# Nanobody contacts on a bacterial arabinose transferase

An exposed tryptophan stands out on this site. It sits on a strand of undecaprenyl-phosphate 4-deoxy-4-formamido-L-arabinose transferase from Pseudomonadota, among greasy side chains and close to a few charged ones. The binder is a nanobody that covers it with all three CDR loops. Both the structures and the outcomes on this page were computed; no affinity was measured.

Target sequence (possibly one domain of the protein): MVPFLSVVLPAKNEQGNIGLLIREIYASLSSEYRFEIVLTDDGSDDNTAQVAIDTAKEIGCQLQVVYHARSCGQSTAVLSAVRQAKGEWIITSDADGQNDPSDYPRLIHQAAQLNSEHFCVAGYRKKRLDTAWVRFQSRVANNIRQKLLNDGVPDSGCGLKLFPKNTFLMLPYFDHMHRFLPALIKRIDGEIVVCQVNHRDRNAGVSNYNAWNRAWVGIVDIMGVIWLNKRAKHPVIAKTFSNQD

Starting nanobody, the first reference: QVQLVESGGGSVQAGGSLRLSCAASGSTSSIKAMAWFRQAPGKGREGVAVISIRYPYSDAVKGRFTISQDNAKNTLYLQMNSLKPEDTAMYYCAASVRFINLDRVFEEENYAYWGQGTQVTVSS

Folding the sequences together gives this model.
Amino acid sequence: MVPFLSVVLPAKNEQGNIGLLIREIYASLSSEYRFEIVLTDDGSDDNTAQVAIDTAKEIGCQLQVVYHARSCGQSTAVLSAVRQAKGEWIITSDADGQNDPSDYPRLIHQAAQLNSEHFCVAGYRKKRLDTAWVRFQSRVANNIRQKLLNDGVPDSGCGLKLFPKNTFLMLPYFDHMHRFLPALIKRIDGEIVVCQVNHRDRNAGVSNYNAWNRAWVGIVDIMGVIWLNKRAKHPVIAKTFSNQD
Amino acid sequence: QVQLVESGGGSVQAGGSLRLSCAASGSTSSIKAMAWFRQAPGKGREGVAVISIRYPYSDAVKGRFTISQDNAKNTLYLQMNSLKPEDTAMYYCAASVRFINLDRVFEEENYAYWGQGTQVTVSS
């Protein structure tokens, strides 16, 4: 049926950023789109979830919050939120304000042009605000990843993506899998499209999830994805039978 | 391939309310927009309400009809309130698998799939 949007935000200790981010998401989407926000509070020590709840109540935004008893990492936080999402289409975004919600309509328009059941519109950051050293490390890691995985994206580190809920739920879960979404979706014959997006500085504080922005990609994780790709089978269903009415 | 079946039509007195349903089956995950159209006797088919990934829009009966959907049941609804005799028509459910610009959402050429229609009759 006609897709509903769920904006998924994995967050840990983002009380200084989450309120402004929710307001920006609302400002970018509320006039033209039906959406909800699904926040995973991944074991925060601060008031991240309460700030989000208060902000959503103030502006009249639909919000769900999933609380992890302890931090399980960004991939698990995304999975928990996607499982609770009511939307058929998922926008993942970092909770620290570095992704710009004004880019969401472009992702939606790109997705609307696709006829594939499985797809990913992957954000790609042309102008980065990182230091020159971080940019070099990222370029090396992205080049190695693209050669090994053939995933068709120039920037696997960008957290801003749009994909169907059912597409995500078909993917094998493993820690850090959110970094490999284009490769995993391509593994199930999904269509991958890139969309240029903005990258901006944090609004406040130090990111607990962004501490994982090392230039190194875990070699074990890459080998695991290569192994998964080699073991994929792509059946074409000829017919089905059921004895149920 | 998408199949659409309307239901919930019938007769109602002016000022009354009625809710139409449209059950969708087949490749429903490919649907980008759904709409209700109506055709009064001796008139052309006109758009009534559209739901897309963008905000629902109702042009011909502003404020009286509300379009909604239940994706768990693959069902589109049209809630019709404050019905008038001029609302008497055959009501059709339509679906598009393409993105439709907002200024063209009531052009029936954009909708590839149609139901058989359900009759709504509003008496004085």
């Amino acid at each position: 049926m006609v897709p509903f949007l769920s904006v998924v935000l994995p967050a840990k200790n983002e009380q200084g950023n989450i309120g402004l981010l929710i307001r920006e998401i609302y400002a970018s989407l509320s006039s033209e789109y039906r959406f909800e926000i699904v926040l995973t509070d991944d074991g925060s020590d601060d008031n991240t979830a309460q700030v989000a709840i208060d902000t959503a109540k103030e502006i009249g935004c639909q919000l769900q919050v999933v609380y992890h008893a302890r931090s399980c990492g960004q991939s698990t936080a995304v999975l928990s939120a996607v499982r609770q999402a009511k939307g058929e289409w998922i926008i993942t975004s970092d909770a620290d304000g570095q992704n710009d919600p004004s880019d969401y309509p472009r992702l939606i328009h790109q997705a609307a042009q696709l006829n594939s059941e499985h797809f990913c519109v992957a954000g790609y950051r042309k102008k980065r605000l990182d230091t020159a050293w971080v940019r070099f490390q990222s370029r090396v890691a992205n080049n190695i990843r693209q050669k090994l995985l053939n995933d068709g994206v120039p920037d696997s580190g960008c957290g801003l993506k749009l994909f169907p809920k059912n597409t995500f739920l078909m993917l094998p879960y493993f820690d850090h899998m959110h970094r490999f979404l284009p490769a995993l979706i391509k593994r199930i014959d999904g269509e991958i499209v890139v969309c240029q997006v903005n990258h901006r500085d944090r609004n406040a504080g130090v990111s607990n999830y962004n501490a994982w922005n090392r230039a190194w990609v875990g070699i074990v994780d890459i080998m695991g994805v290569i192994w998964l790709n080699k073991r994929a089978k792509h059946p074409v269903i000829a017919k089905t039978f059921s004895n149920q009415d | 391939q998408v199949q659409l079946v309307e239901s919930g039509g019938g007769s109602v007195q002016a000022g009354g309310s009625l809710r139409l349903s449209c059950a969708a089956s087949g490749s429903t995950s490919s649907i980008k927009a759904m709409a209700w159209f109506r055709q009064a006797p001796g008139k052309g088919r006109e758009g009534v309400a559209v739901i897309s990934i963008r905000y629902p829009y109702s042009d011909a009966v502003k404020g009286r009809f509300t379009i909604s959907q239940d994706n768990a049941k693959n069902t589109l609804y049209l809630q019709m309130n404050s019905l008038k005799p001029e609302d008497t028509a055959m009501y059709y459910c339509a679906a598009s698998v393409r993105f439709i610009n907002l200024d063209r959402v009531f052009e029936e050429e954009n909708y590839a799939y149609w139901g058989q229609g359900t009759q709504v009759t509003v008496s004085s």

Binder residues are numbered straight along the chain shown, not by an antibody scheme.

## The site

The tryptophan is the target's Trp89. Around it lay the target's N-terminal stretch (Met1 to Leu5), a strand edge with Glu32, Tyr33 and Arg34, the acidic Glu88, and a helix carrying Ile108, His109 and Ala112. In the starting model, the binder's Ile53 in CDR2 packed on Leu5, Trp89 and Ile108, while its neighbors Arg54 and Tyr55 reached Glu32 and Tyr33. Lys32 in CDR1 and Phe99 in CDR3 covered the helix side.

## The CDR2 tip

The first step put tyrosine in place of Arg54, at the tip of CDR2. Predicted binding was much weaker, and the reference stayed as it was. Arg54 had packed on the target's Glu32 and Tyr33 and formed a salt bridge with Glu32. The model did not place the tyrosine variant with confidence, so its new contacts are unknown. Losing a positive charge opposite Glu32 probably counted against it in this background.

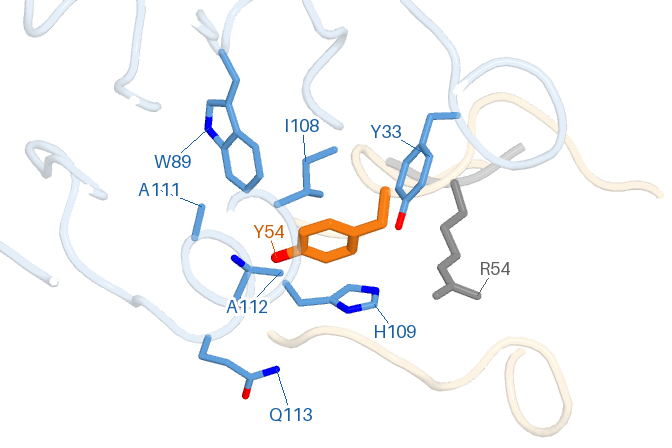
Tyrosine (orange) in place of Arg54 (gray), laid onto the earlier design's pose, with target residues including Tyr33, Trp89 and Ile108 in blue. Dashes in these pictures mark polar contacts in a single prediction; the text follows the consensus of the predictions, so the two can differ.

The next step tried asparagine in place of Tyr55, one residue along. The variant ranked lower than the reference, which was kept. Tyr55 had packed on the target's Glu32 and Tyr33, and its backbone had bonded to the backbone of Glu32. No reliable position emerged for the asparagine. It is smaller and has no aromatic ring, so it probably offered less surface to Tyr33.

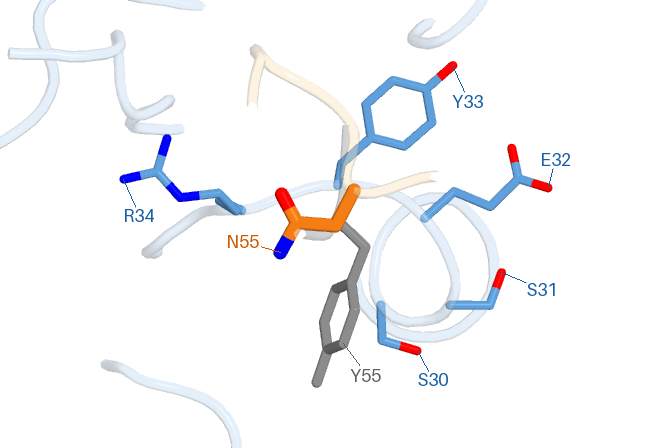
Asparagine in place of Tyr55, with the target's Glu32, Tyr33 and Arg34 drawn.

Four changes then came together: aspartate in place of Ser29 in CDR1, and in CDR2 valine in place of Ile53, threonine in place of Tyr55 and alanine in place of Pro56. The predicted effect was negative, and the set was dropped. Ile53 and Tyr55 had made the substantial contacts; Ser29 only grazed the target's Met1 and Glu117, and Pro56 its Arg34. The variant's placement was too uncertain to compare. Two contact residues had been trimmed, which may have cost packing, but the step could not say which change mattered most.

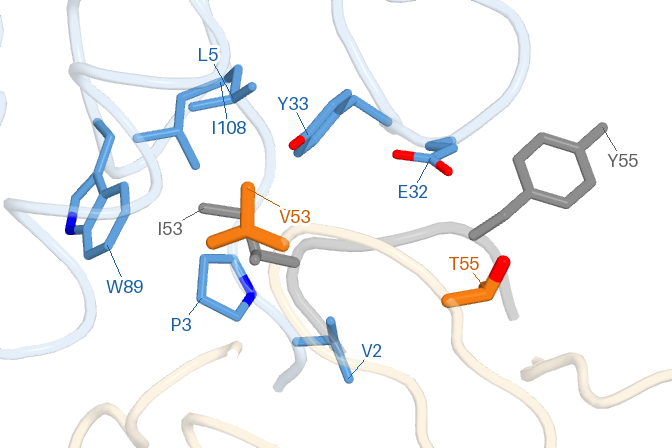
Valine in place of Ile53 and threonine in place of Tyr55, with target residues including Leu5, Glu32, Tyr33 and Trp89 drawn.

## Around the tryptophan

Another set of four followed: valine in place of Thr28, valine in place of Ile31 and tryptophan in place of Lys32, all in CDR1, plus tyrosine in place of Ile53 in CDR2. It was expected to be a much weaker binder, and the reference did not change. Thr28 had paired backbone to backbone with the target's Met1, on which Ile31 packed. Lys32 had packed on Trp89 and Ala112, its side chain bonding to the backbone of Leu114. The model gave no dependable view of the replacements. Two bulky aromatic residues may have been too large for the space near Trp89, though the changes were not separated.

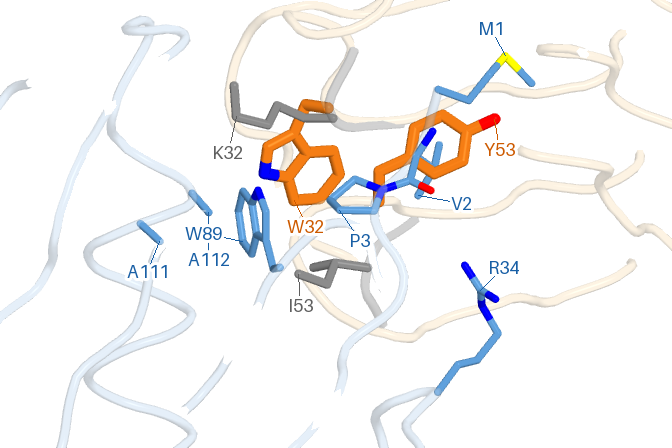
Tyrosine in place of Ile53 and tryptophan in place of Lys32, laid onto the earlier design's pose, with target residues including Met1, Arg34, Trp89 and Ala112 drawn.

A single change came next, isoleucine in place of Val105 in CDR3. Predicted affinity was much lower, and the change was not kept. Val105 had no steady contact with the target, and the variant could not be placed reliably. The contacts therefore do not explain the drop.

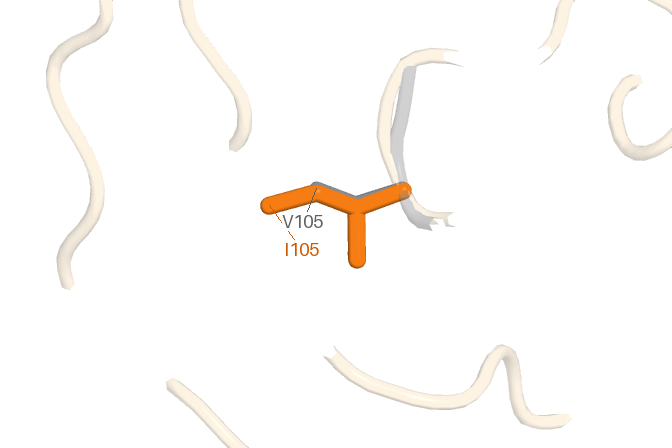
Isoleucine in place of Val105, laid onto the earlier design's pose, with no target residue close enough to be drawn.

The following step combined tyrosine in place of Ile51, aspartate in place of Ile53 and tyrosine in place of Phe99. The first two positions lie in CDR2, the third in CDR3. This variant ranked far lower, leaving the reference in place. Ile51 had packed on the target's Arg34, Ile53 on Leu5, Trp89 and Ile108, and Phe99 on His109 and Ala112. Where the new side chains went was unclear. A charged aspartate probably suited the greasy surroundings of Ile53 poorly, but the other two changes could have contributed.

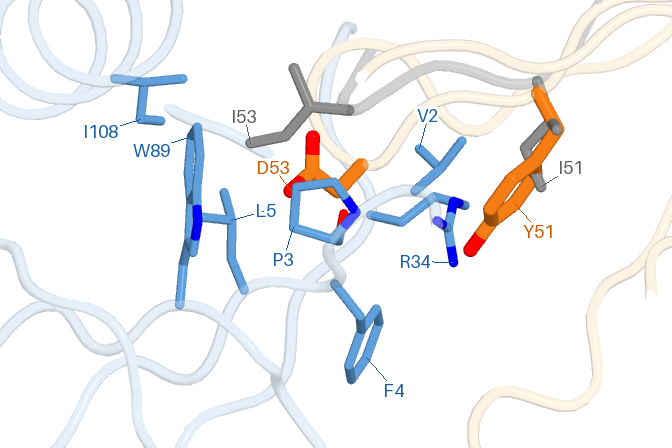
Aspartate in place of Ile53 and tyrosine in place of Ile51, laid onto the earlier design's pose, with target residues including Leu5, Arg34, Trp89 and Ile108 drawn.

## The CDR3 loop

Three CDR3 changes were then made at once: threonine in place of Val97, phenylalanine in place of Leu102 and proline in place of Glu108. Predicted binding was stronger, and this variant became the new reference. Before and after, residue 97 only brushed the target's Asn115, and residues 102 and 108 made no steady contact. The one listed difference was a loss, Ile53's packing on Leu5. The contacts do not account for the gain, and no single change can be credited with it.

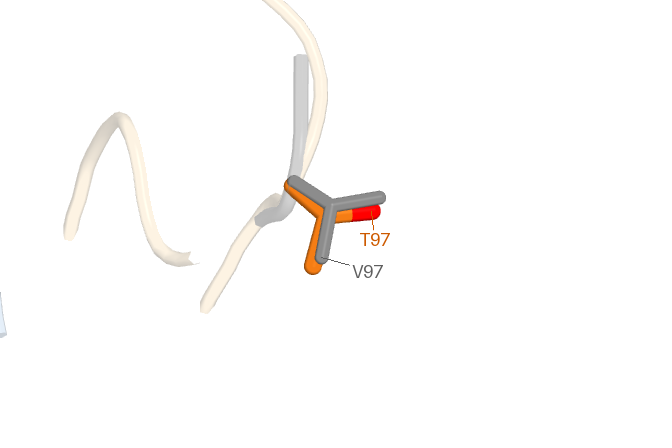
Threonine in place of Val97, with no target residue close enough to be drawn.

From the new reference, a step put isoleucine in place of Ser29 and glycine in place of Ala33 in CDR1, lysine in place of Arg54 in CDR2, and valine in place of Phe99 in CDR3. The predicted effect was strongly negative, and none of these changes was carried forward. Ser29 and Ala33 had only light contact with the target's Met1 and Val2. Arg54 still held its salt bridge with Glu32, and Phe99 still packed on His109 and Ala112. The variant had no trustworthy placement. Lysine keeps the positive charge, so charge loss at 54 cannot be the reason here; exchanging the phenylalanine ring for a smaller side chain may have been part of it.

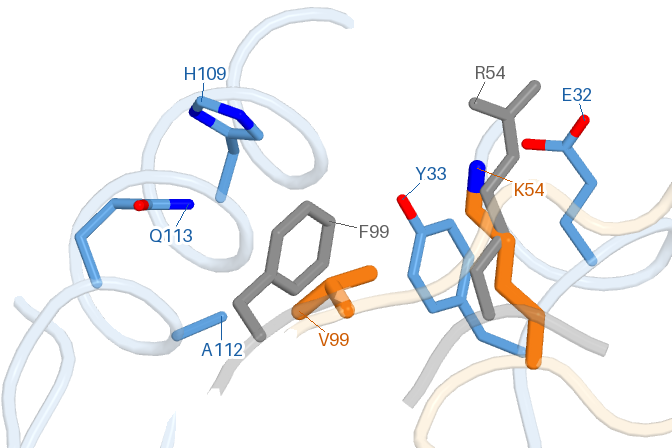
Lysine in place of Arg54 and valine in place of Phe99, with target residues including Glu32, Tyr33, His109 and Ala112 drawn.

Glycine in place of Asn101, in CDR3, was tried alone. It ranked about level with the reference, which was retained. Neither residue touched the target steadily. Elsewhere, Pro56 gained packing on the target's Arg34, while Tyr55 lost packing on Tyr33 and Arg34. These small shifts may have roughly offset one another.

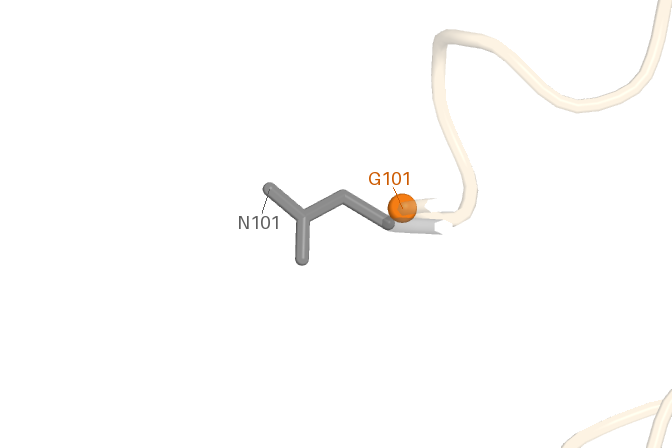
Glycine in place of Asn101, with no target residue close enough to be drawn.

## CDR2 and CDR3 together

Tyrosine in place of Arg54 was then repeated on the improved reference. Predicted affinity was again much lower, so arginine stayed. As before, the lost side chain had packed on the target's Glu32 and Tyr33 and paired with the charge of Glu32, and the replacement was not confidently placed. The three CDR3 changes had not made this swap tolerable by itself.

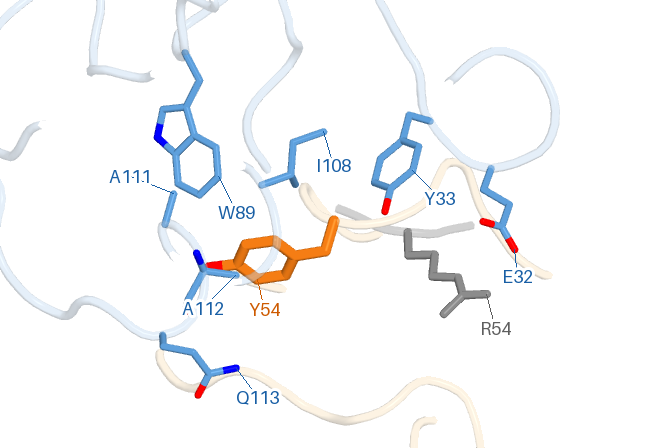
Tyrosine in place of Arg54, laid onto the earlier design's pose, with target residues including Glu32, Tyr33, Trp89 and Ala112 drawn.

The same tyrosine in place of Arg54 next came with alanine in place of Pro56 and alanine in place of Ser58, also in CDR2, and glycine in place of Asn101 in CDR3. The combination was expected to be a far stronger binder, and it became the reference. Tyr54 now packed on the target's Tyr33, though the salt bridge with Glu32 was gone. Gly101 formed a backbone-to-backbone bond with Ala112, Ile51 gained packing on Val2, and Lys32 formed a salt bridge with Glu88. Some contacts disappeared, including Thr28's bond to Met1 and Lys32's to Leu114. The new charge pair at Glu88 may have helped offset the one lost at Glu32. Neither the tyrosine nor the glycine had improved the design alone, and the two alanines were not tested separately, so the gain belongs to the set.

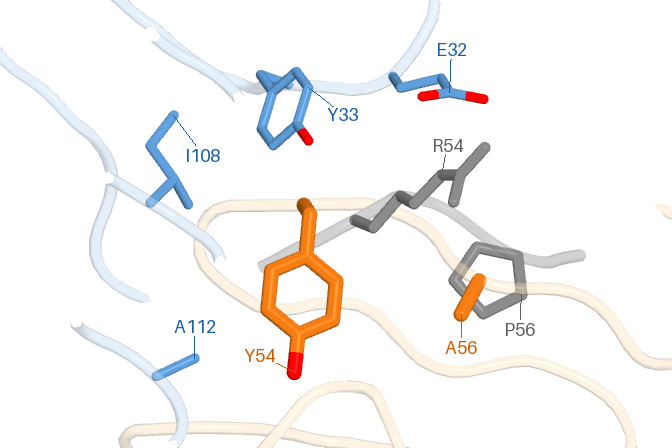
Tyrosine in place of Arg54 and alanine in place of Pro56, with the target's Glu32, Tyr33, Ile108 and Ala112 drawn.

## The CDR2 core

Asparagine in place of Ser52 changed a single CDR2 position. The variant ranked far lower and was set aside. The backbone of Ser52 had bonded to the target's Arg34; Asn52 lost that bond and only skimmed Val2, Pro3 and Arg34. The larger side chain may have disturbed the close approach, and new packing of Phe102 on Ala112 did not make up for it.

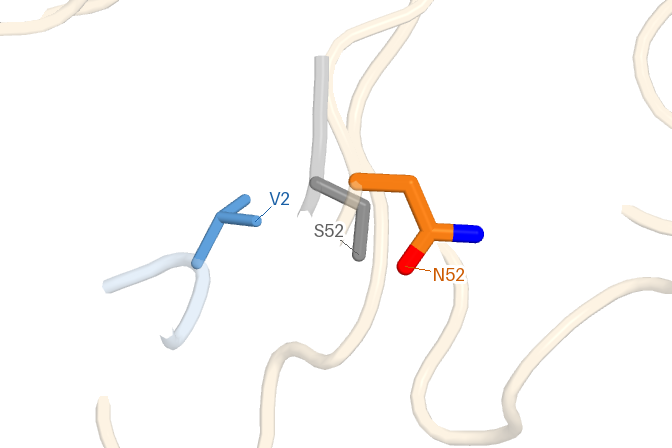
Asparagine in place of Ser52, with the target's Val2 drawn.

Phenylalanine in place of Ile53 tested the neighboring position alone. Predicted binding was much weaker, and isoleucine was kept. The backbone-to-backbone bond with the target's Arg34 survived, as did packing on Phe4 and Trp89, with Leu5 contacted instead of Pro3. But Ile51 lost its packing on Val2, and Phe99 its packing on Pro3. The bulkier ring probably fitted at the expense of its neighbors.

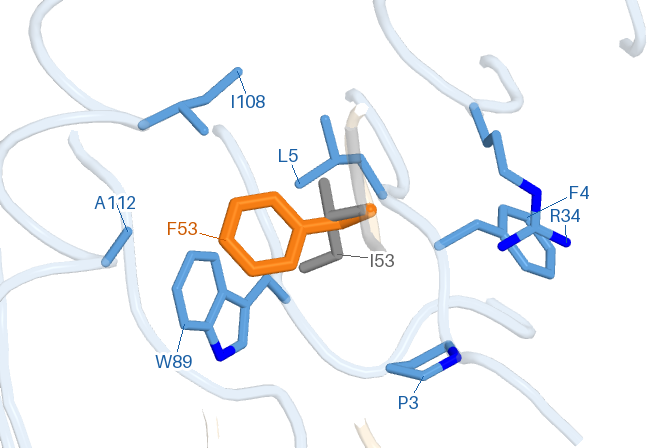
Phenylalanine in place of Ile53, with target residues including Phe4, Leu5, Arg34 and Trp89 drawn.

## CDR3 over the helix

Serine in place of Asn110, late in CDR3, had a positive predicted effect and became the reference. Neither residue made steady contact with the target. The listed gain was Phe102 packing on the helix residue Ala112, so any benefit was probably indirect.

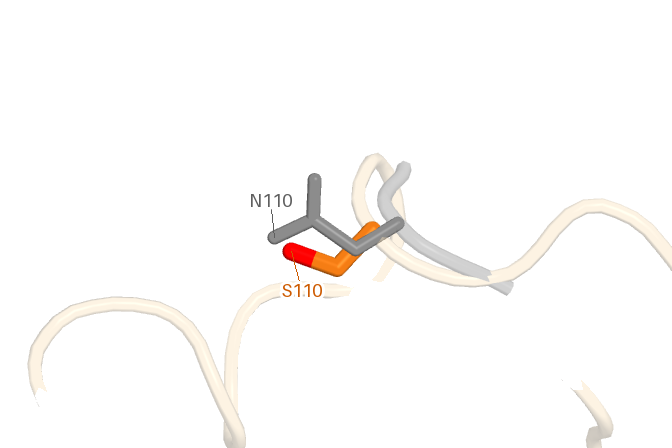
Serine in place of Asn110, with no target residue close enough to be drawn.

The next set joined leucine in place of Ile51 and threonine in place of Tyr55 in CDR2 with aspartate in place of Ile100 and alanine in place of Phe102 in CDR3. It was predicted to bind far more weakly, and the reference stood. Leu51 kept the packing on the target's Val2 and Arg34. Thr55 lost the backbone bond to Glu32 and barely reached Arg34, while Ala102 lost all of Phe102's packing on Ile108, His109 and Ala112. The Lys32 salt bridge with Glu88 also vanished. Removing two aromatic side chains probably cost contact surface, though the set does not rank the four losses.

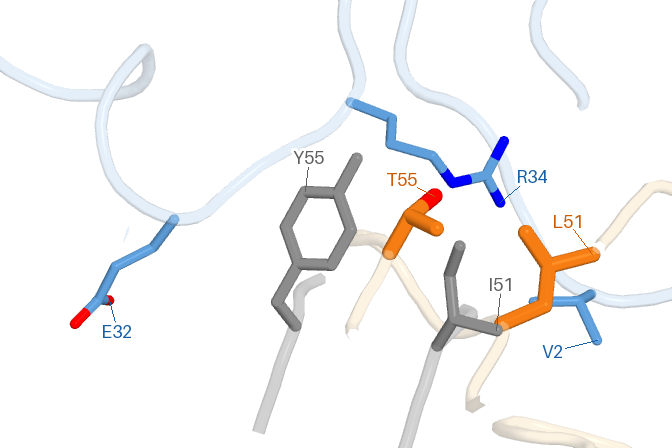
Leucine in place of Ile51 and threonine in place of Tyr55, with the target's Val2, Glu32 and Arg34 drawn.

The best design overall was therefore the one with serine at 110, predicted to bind far more strongly than the start: QVQLVESGGGSVQAGGSLRLSCAASGSTSSIKAMAWFRQAPGKGREGVAVISIYYAYADAVKGRFTISQDNAKNTLYLQMNSLKPEDTAMYYCAASTRFIGFDRVFEPESYAYWGQGTQVTVSS

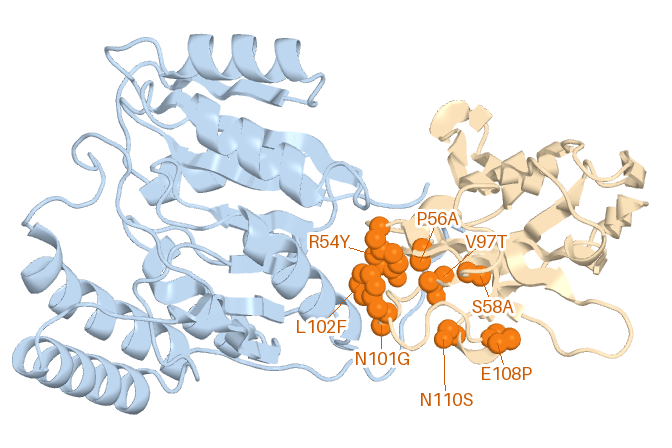
The whole final complex, with the target in pale blue, the binder in pale orange, and the side chains that differ from the start as orange spheres.

## What this target wants from a binder

The predictions favored a compact, greasy CDR2 core. Isoleucine at 53 suited the surface around the target's Phe4 and Trp89: phenylalanine alone was much weaker, and valine, tyrosine and aspartate appeared only in losing sets. Isoleucine at 51 packed on Val2 and Arg34, but its replacements were never tested alone. A small serine at 52 was favored over asparagine, along with its backbone bond to Arg34.

Tyrosine at 55 was favored beside Glu32 and Arg34; asparagine alone was weaker, and threonine appeared only in losing sets. Position 54 depended on context. Arginine was preferred when changed alone, whereas tyrosine worked alongside the changes at 56, 58 and 101.

In CDR1, a lysine at 32 could pair with Glu88, though its one replacement came within a set. In CDR3, the predictions favored aromatic residues at 99 and 102 against the target's N-terminal stretch and helix, again judged only from combined changes. Glycine at 101 was neutral alone but made a backbone bond in the best design.

The predictions advised against enlarging residues 52 or 53, trimming Tyr55, or assuming that positions without contacts are free to change: isoleucine at 105 was strongly unfavorable, while serine at 110 helped.